The target was the tail tube protein of Escherichia phage Mu: AGNQRQGVAFIRVNGMELESMEGASFTPSGITREEVTGSRVYGWKGKPRAAKVECKIPGGGPIGLDEIIDWENITVEFQADTGETWMLANAWQADEPKNDGGEISLVLMAKQSKRIA

The starting binder was a nanobody of 124 residues: DVQLVESGGGLVQPGGSLRLSCAASGFDIDYLAMGWFRQAPGKEREFIGAINYDGSRTYYAVSEKGRFTISRDNSKNTLYLQMNSLRPEDTAVYYCAAREGARGLDKEEKYDYWGQGTLVTVSS

A model of the two together, with the target as the first chain:
């Protein structure tokens, strides 16, 4: 039998599943399209965009702030509740973590993301 | 290619102000922490301050309390250092730098990208 979590994305860091709270978000890497328009010619230009996973985890759990701030060159897996699974290779925690009101906010970034399922 | 280029250095009188800029090209800085360092003649490079990836947090060396302000404009891919109340001891080459992660923002060895520096001279 499987373990299901309604409304919660599954997030793993180096294979370890986080107890992420509802409201996790994922921005895949890619190119942000900026449209260039003129009288007769239309075009676009690309601006590279890093991948980002934002989530909150409970404070006081097995993962401490000193561990999170050291997260560099990690592998992050994000499984959306829609079934898609994404991998962020060589990811890092982008901001100093703090325990705010019993919650720790994570900002995990990578230069590229890849859909793996 | 990937570059950080500082500008805005020059000669200024004591008590004056300067605003340094650091423009990035070849990469987007909006996912990186950024730092300012300086090196006076004959001295080791020292940390001035840092700013996180989105500019919501800034960090300053204790010695620079209140005189320097770091900001960034990610839409212009540029980092800034506002220096006020300049003193002759602020004479140095000023460097910007960029890195992933958030641990040890004052540790120069953790920065992966560096500019070539801009000279600030504060005349006595």
């Amino acid at each position: 039998a499987g373990n299901q979590r309604q409304g919660v994305a599954f997030i793993r860091v180096n294979g370890m599943e986080l107890e992420s709270m509802e409201g996790a978000s994922f921005t895949p890497s890619g190119i942000t399209r900026e449209e260039v328009t003129g009288s007769r010619v239309y075009g676009w230009k690309g601006k590279p965009r890093a991948a980002k996973v934002e989530c909150k985890i409970p404070g006081g759990g097995p993962i401490g702030l000193d561990e999170i701030i050291d997260w560099e060159n990690i592998t992050v897996e994000f499984q959306a509740d829609t079934g898609e699974t994404w991998m962020l290779a060589n990811a890092w925690q982008a901001d100093e973590p703090k325990n705010d009101g019993g919650e720790i906010s994570l900002v995990l970034m990578a230069k590229q993301s890849k859909r793996i399922a | 290619d990937v570059q950080l280029v500082e500008s805005g250095g020059g000669l200024v009188q004591p008590g004056g102000s300067l605003r340094l800029s650091c423009a990035a090209s070849g990469f987007d800085i909006d996912y990186l922490a950024m730092g300012w360092f300086r090196q006076a003649p004959g001295k080791e490079r020292e940390f001035i301050g840092a700013i996180n990836y989105d500019g919501s947090r800034t960090y300053y060396a204790v010695s620079e309390k209140g005189r320097f302000t770091i900001s960034r404009d990610n839409s212009k891919n540029t980092l800034y250092l506002q220096m006020n109340s300049l003193r002759p001891e602020d004479t140095a080459v000023y460097y910007c730098a960029a890195r992933e992660g958030a641990r040890g923002l004052d540790k120069e060895e953790k920065y992966d990208y560096w500019g070539q520096g801009t000279l600030v001279t504060v005349s006595s």

Numbering ran sequentially along each chain, not by an antibody scheme. The site on the target centred on a nonpolar strand surface of Ala50, Trp92, Val107 and Met109. Around it lay basic Lys47 and Lys111, an acidic loop bearing Asp95 and Glu96, and a helix bearing Ile69 and Asp70. No experiment stood behind the structures or binding outcomes; all were predictions. Each design was built on the best so far, called the template.

The variant with tryptophan in place of Tyr31, isoleucine in place of Arg99 and tyrosine in place of Glu100 was predicted to bind about as tightly as the template. Positions 99 and 100 lost their salt bridges to target Glu72 and Lys111. Trp31 reached target Pro48 and Arg49, and binder Arg103 picked up Glu72, perhaps compensating.

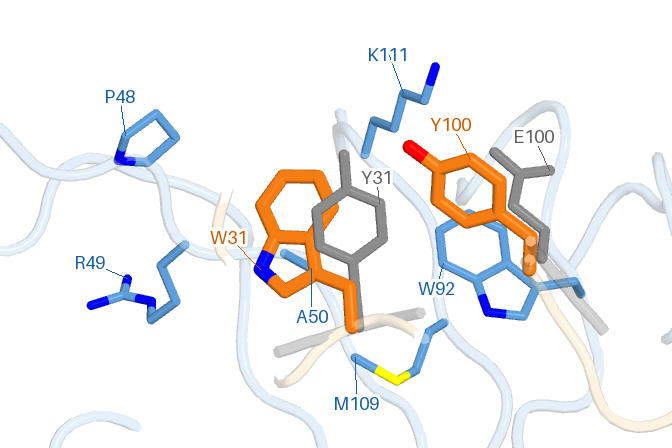
Tryptophan in place of Tyr31 and tyrosine in place of Glu100, with old side chains gray, new ones orange, and target residues, including Trp92 and Lys111, blue. The close-ups each come from a single predicted structure, whose polar contacts are dashed; the text follows the consensus of the predictions, so the two can differ.

With aspartate in place of Tyr113, predicted affinity held steady. This CDR3 tyrosine had only grazed target Lys111, and aspartate found no lasting partner despite its complementary charge.

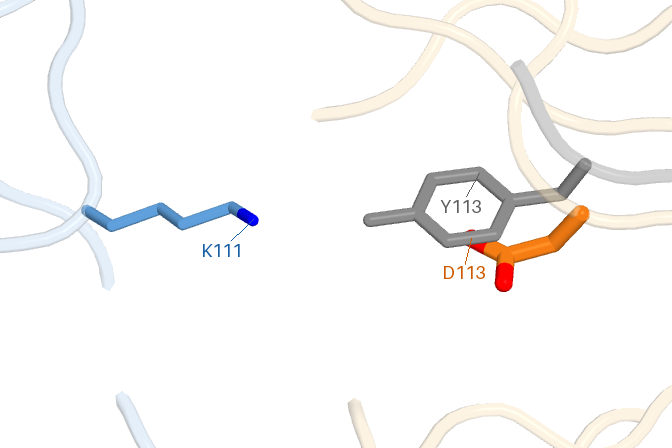
Aspartate in place of Tyr113, with target Lys111.

Tryptophan in place of Arg103 seemed unfavorable to modelled binding. The ring lay against target Ile68, Ile69 and Pro97 but gave up arginine's salt bridge to Asp70, suggesting that positive charge suited this helix better than nonpolar bulk.

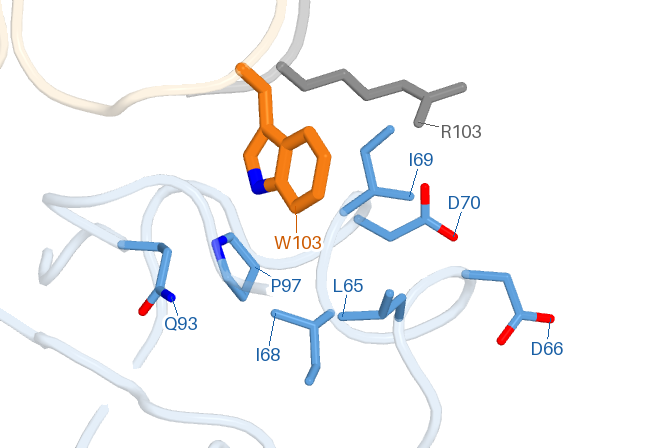
Tryptophan in place of Arg103, with target Ile68, Ile69, Asp70 and Pro97.

Tryptophan in place of Tyr31, tyrosine in place of Asn52 and histidine in place of Tyr59 probably made the binder inferior to the template in predicted binding. Position 52 switched its hydrogen bond from target Asp95 to Glu96, while binder His59 and Arg57 made none of the earlier bonds to Glu96. Disturbing this polar CDR2 network may have been the cost.

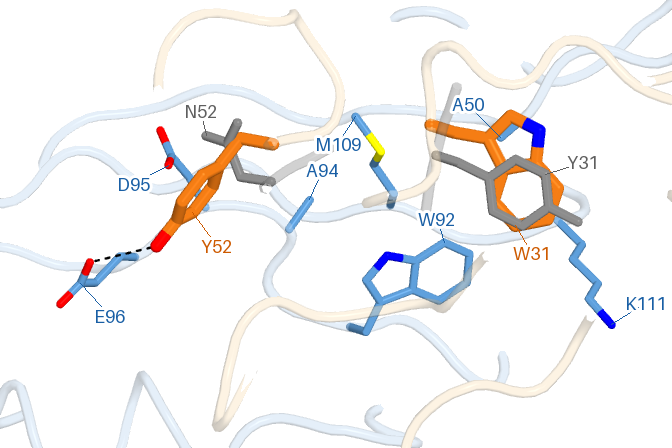
Tryptophan in place of Tyr31 and tyrosine in place of Asn52, with target Trp92, Asp95 and Glu96.

The design with phenylalanine in place of Tyr31 was predicted to bind slightly more tightly, and it became the template. The CDR1 ring stayed against target Ala50 and Trp92 and shifted from Met109 toward Lys111. This largely nonpolar patch apparently had little use for a hydroxyl.

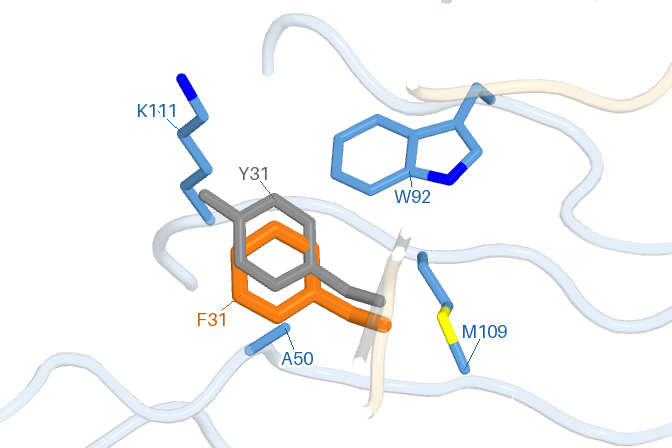
Phenylalanine in place of Tyr31, with target Ala50, Trp92, Met109 and Lys111.

With methionine in place of Tyr53, leucine in place of Gly101 and phenylalanine in place of Ala102, computed affinity fell sharply. Tyr53 had covered target Ala94, Asp95, Val107 and Met109, while the small CDR3 residues lay along target residues 92 to 95. The mutant could not be placed reliably, leaving the cause unresolved.

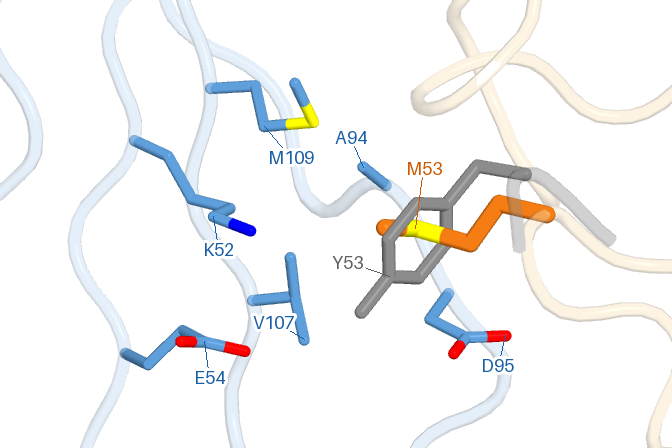
Methionine in place of Tyr53, with target Ala94, Asp95, Val107 and Met109.

Isoleucine in place of Gly101, on its own, seemed highly unfavorable to predicted binding. No trustworthy complex emerged. Glycine had skimmed target Trp92, Gln93 and Ala94, so a branched side chain plausibly lacked room or distorted the loop.

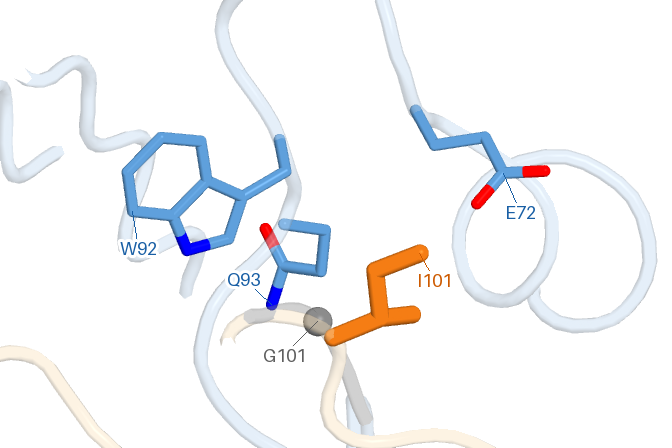
Isoleucine in place of Gly101, with target Glu72, Trp92 and Gln93.

Isoleucine in place of Glu100 left the binder on par with the template in expected binding. Contact with target Trp92 survived and the salt bridge to Lys111 vanished, suggesting that this charge pair was dispensable.

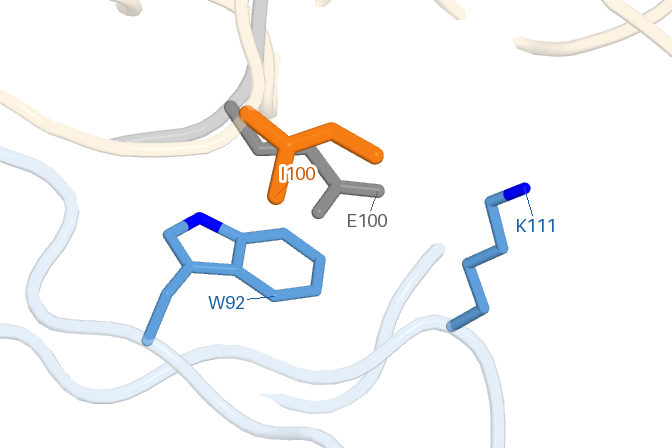
Isoleucine in place of Glu100, with target Trp92 and Lys111.

The variant with asparagine in place of Ala102 was predicted to bind far less tightly. Alanine had rested against target Asp95, whereas the mutant gave no dependable structure. An amide may have been hard to bury there without suitable hydrogen-bond partners.

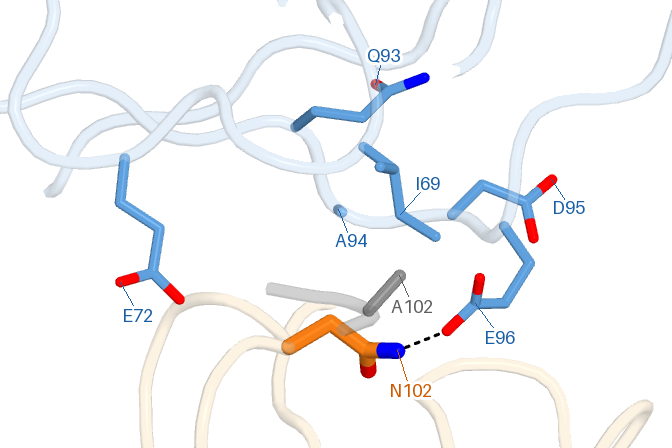
Asparagine in place of Ala102, with target Gln93, Ala94 and Asp95.

With glutamine in place of Ala102, predicted affinity dropped steeply. Again no credible binding mode appeared, so a longer reach evidently did not help an amide replace the methyl group beside target Asp95.

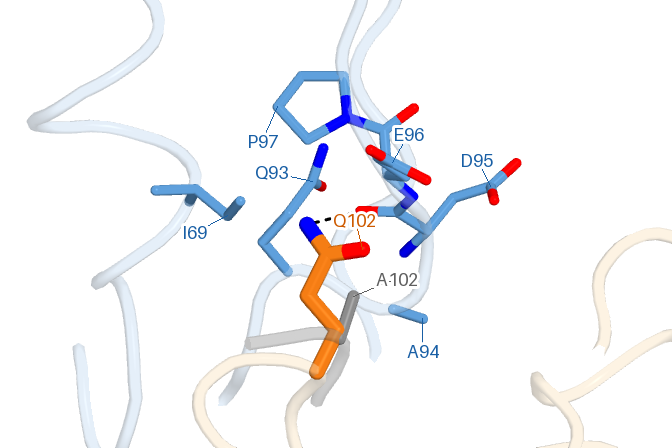
Glutamine in place of Ala102, with target Ile69, Asp95 and Pro97.

Tryptophan in place of Asp28, tyrosine in place of Ala102 and lysine in place of Arg103 together seemed favorable to modelled binding, and all were carried into the template. Trp28 kept aspartate's contact with target Lys47, added Arg49, and formed a hydrogen bond between its own backbone and that of target Pro48. Tyr102 stretched along target Gln93 through Pro97, so size alone was unlikely to explain the amide results. Lys103 preserved the salt bridge to target Asp70, and binder Asp30 gained one to Arg49. This design could not apportion the credit.

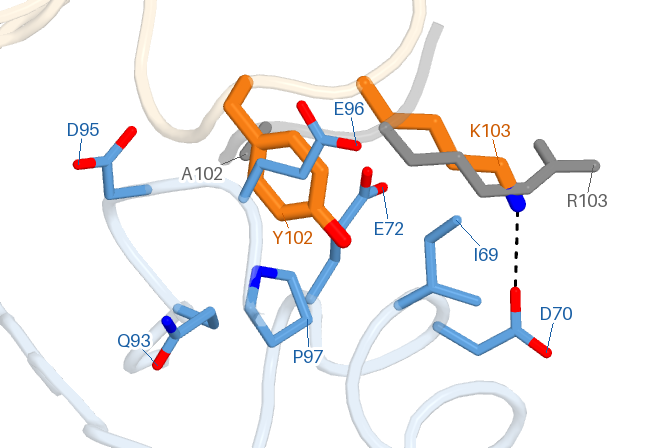
Tyrosine in place of Ala102 and lysine in place of Arg103, with target Asp70, Gln93, Asp95 and Pro97.

Aspartate in place of Tyr113 made the binder inferior to this template in predicted binding. The tyrosine had by now acquired a hydrogen bond to target Lys111, which aspartate did not replace. That probably explained why a once neutral mutation carried a cost.

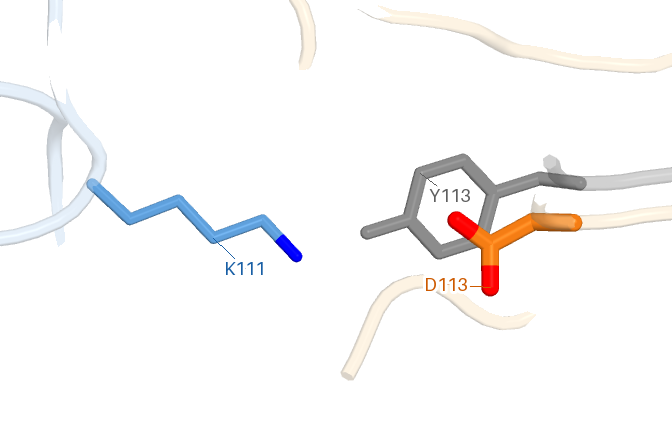
Aspartate in place of Tyr113, with target Lys111.

The design with leucine in place of Tyr53 and arginine in place of both Lys103 and Lys110 was predicted to bind slightly less tightly. Both arginines formed salt bridges to target Glu72, but leucine fell short of target Val107 and Met109. The lost nonpolar coverage may have outweighed the added charge pairs.

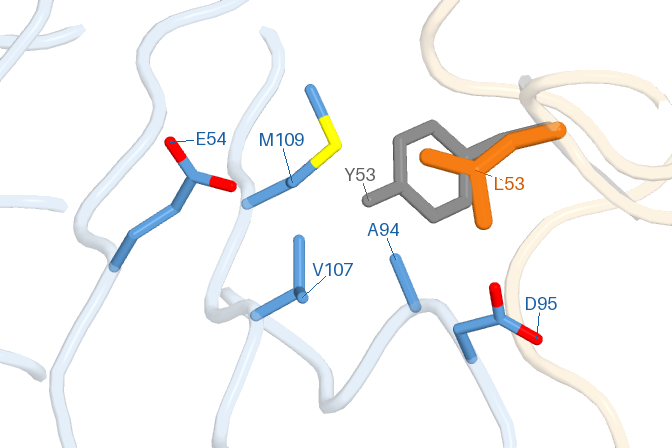
Leucine in place of Tyr53, with target Ala94, Asp95, Val107 and Met109.

With phenylalanine in place of Tyr53, computed affinity was essentially unchanged. The ring kept the same target partners, including Val107 and Met109, implying that it mattered more than the hydroxyl.

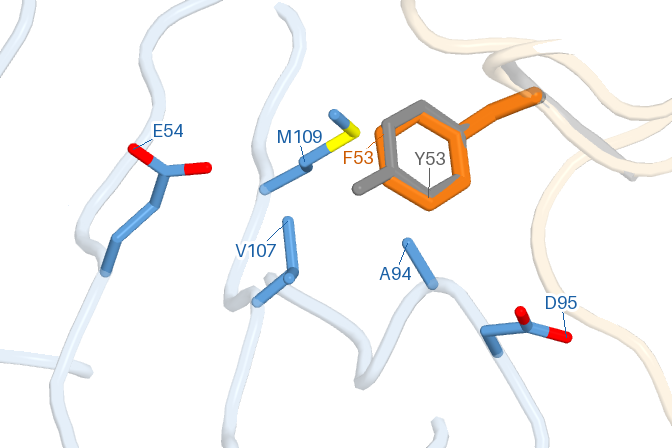
Phenylalanine in place of Tyr53, with target Ala94, Asp95, Val107 and Met109.

Alanine in place of both Trp28 and Tyr102, with phenylalanine in place of Glu100, seemed inconsequential for predicted binding. Ala28 lost target Arg49 but retained the backbone bond to Pro48, and Ala102 reached only target Asp95. Phe100 added contact with target Lys111, and binder Tyr59 and Arg99 regained polar partners, possibly offsetting the losses.

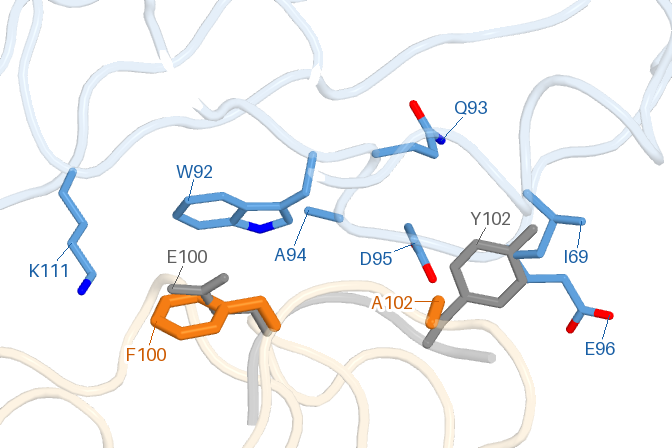
Alanine in place of Tyr102 and phenylalanine in place of Glu100, with target Trp92, Asp95 and Lys111.

Arginine in place of Phe27, tyrosine in place of Ser56 and proline in place of Glu100 made the binder far inferior in modelled binding, with no reliable complex to inspect. Phe27 had nestled against target Pro48, Arg49, Ala50 and Lys111, where arginine might have been repelled. Proline could also have bent CDR3 away from target Trp92, or tyrosine crowded target Asp95, which serine had only brushed.

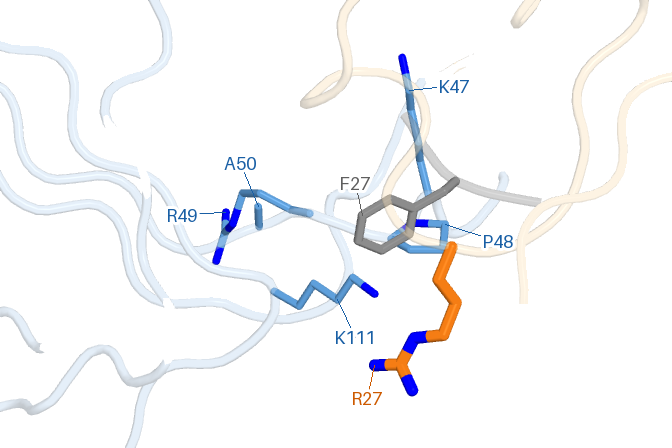
Arginine in place of Phe27, with target Pro48, Arg49, Ala50 and Lys111.

The variant with tyrosine in place of Phe31, alanine in place of Tyr102 and arginine in place of Lys103 was predicted to bind about as tightly as the template. Position 102 shrank back to target Asp95, Arg103 held target Asp70, and binder Trp28 additionally met target Gly43 and Trp44. Only Trp28 distinguished this design from the start, pointing to it as the main source of the earlier combined gain.

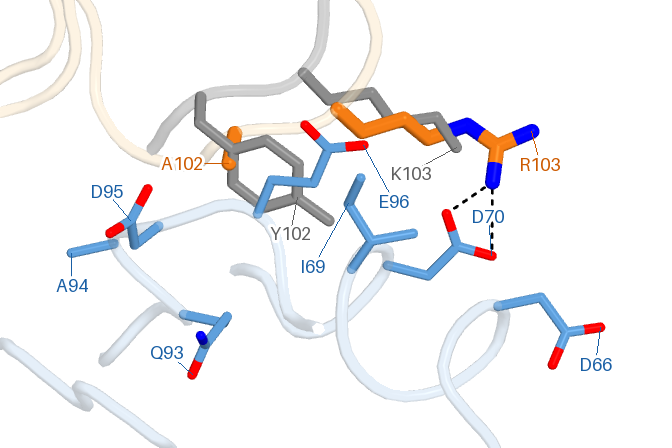
Alanine in place of Tyr102 and arginine in place of Lys103, with target Asp66, Ile69, Asp70 and Asp95.

With glycine in place of Trp28, alanine in place of Tyr102 and arginine in place of Lys103, predicted affinity went down. The latter two mutations had just been tolerated, which implicated glycine. It made only glancing contact with target Lys47 and Pro48 and lacked the backbone bond that both tryptophan and alanine had supported, perhaps because CDR1 became too flexible.

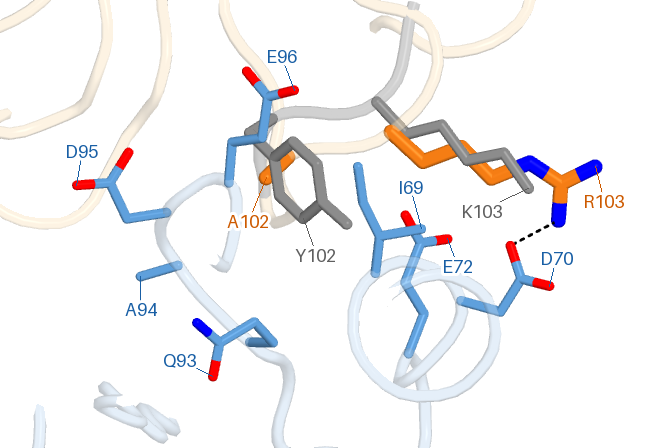
Alanine in place of Tyr102 and arginine in place of Lys103, with target Ile69, Asp70, Glu72 and Asp95.

Tryptophan in place of Phe27 seemed favorable to predicted binding and entered the template. Its target partners remained Pro48, Arg49, Ala50 and Lys111, so the contacts alone did not explain the gain. The larger ring may have covered them more fully.

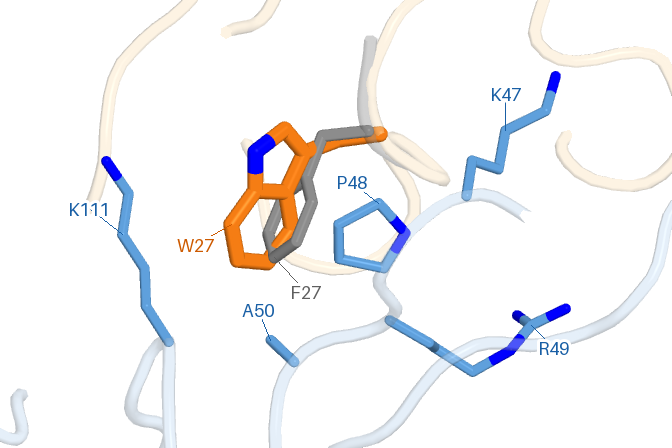
Tryptophan in place of Phe27, with target Pro48, Arg49, Ala50 and Lys111.

That design was the best overall, carrying the new residues Trp27, Trp28, Phe31, Tyr102 and Lys103. It was predicted to bind far better than the start, with moderate confidence in the modelled interface.

Its sequence was: DVQLVESGGGLVQPGGSLRLSCAASGWWIDFLAMGWFRQAPGKEREFIGAINYDGSRTYYAVSEKGRFTISRDNSKNTLYLQMNSLRPEDTAVYYCAAREGYKGLDKEEKYDYWGQGTLVTVSS

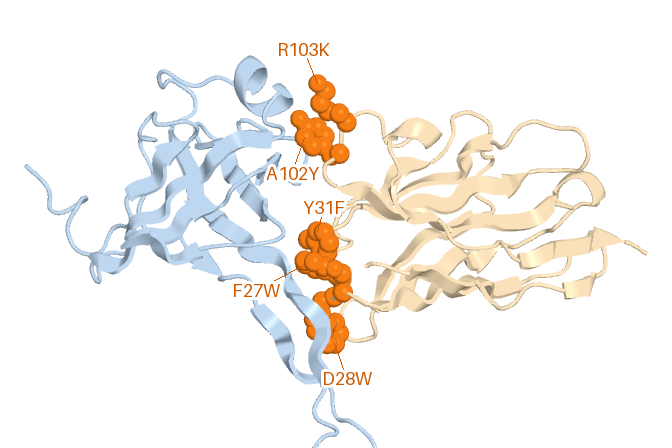
The whole final complex, with the target pale blue, the binder pale orange, and side chains that differ from the start as orange spheres.

Taken together, the predictions favored an aromatic CDR1 over target residues 47 to 50 and Trp92: tryptophan at binder position 27, phenylalanine by a small margin at 31, and tryptophan at 28, where the backbone bond to target Pro48 appeared to matter more than bulk. In CDR2 they favored tyrosine or phenylalanine at 53 over target Val107 and Met109, with binder Asn52, Arg57 and Tyr59 probably best retained near the acidic loop. In CDR3 they favored glycine at 101, alanine or tyrosine at 102, lysine or arginine at 103 facing target Asp70, and tyrosine at 113 facing target Lys111, while position 100 accepted several side chains against target Trp92.

The predictions argued against isoleucine at binder position 101, amides at 102, tryptophan at 103, aspartate at 113 and, less directly, glycine at 28. Arginine at 27, aliphatic residues at 53 and proline at 100 remained suspect, having appeared only alongside other mutations.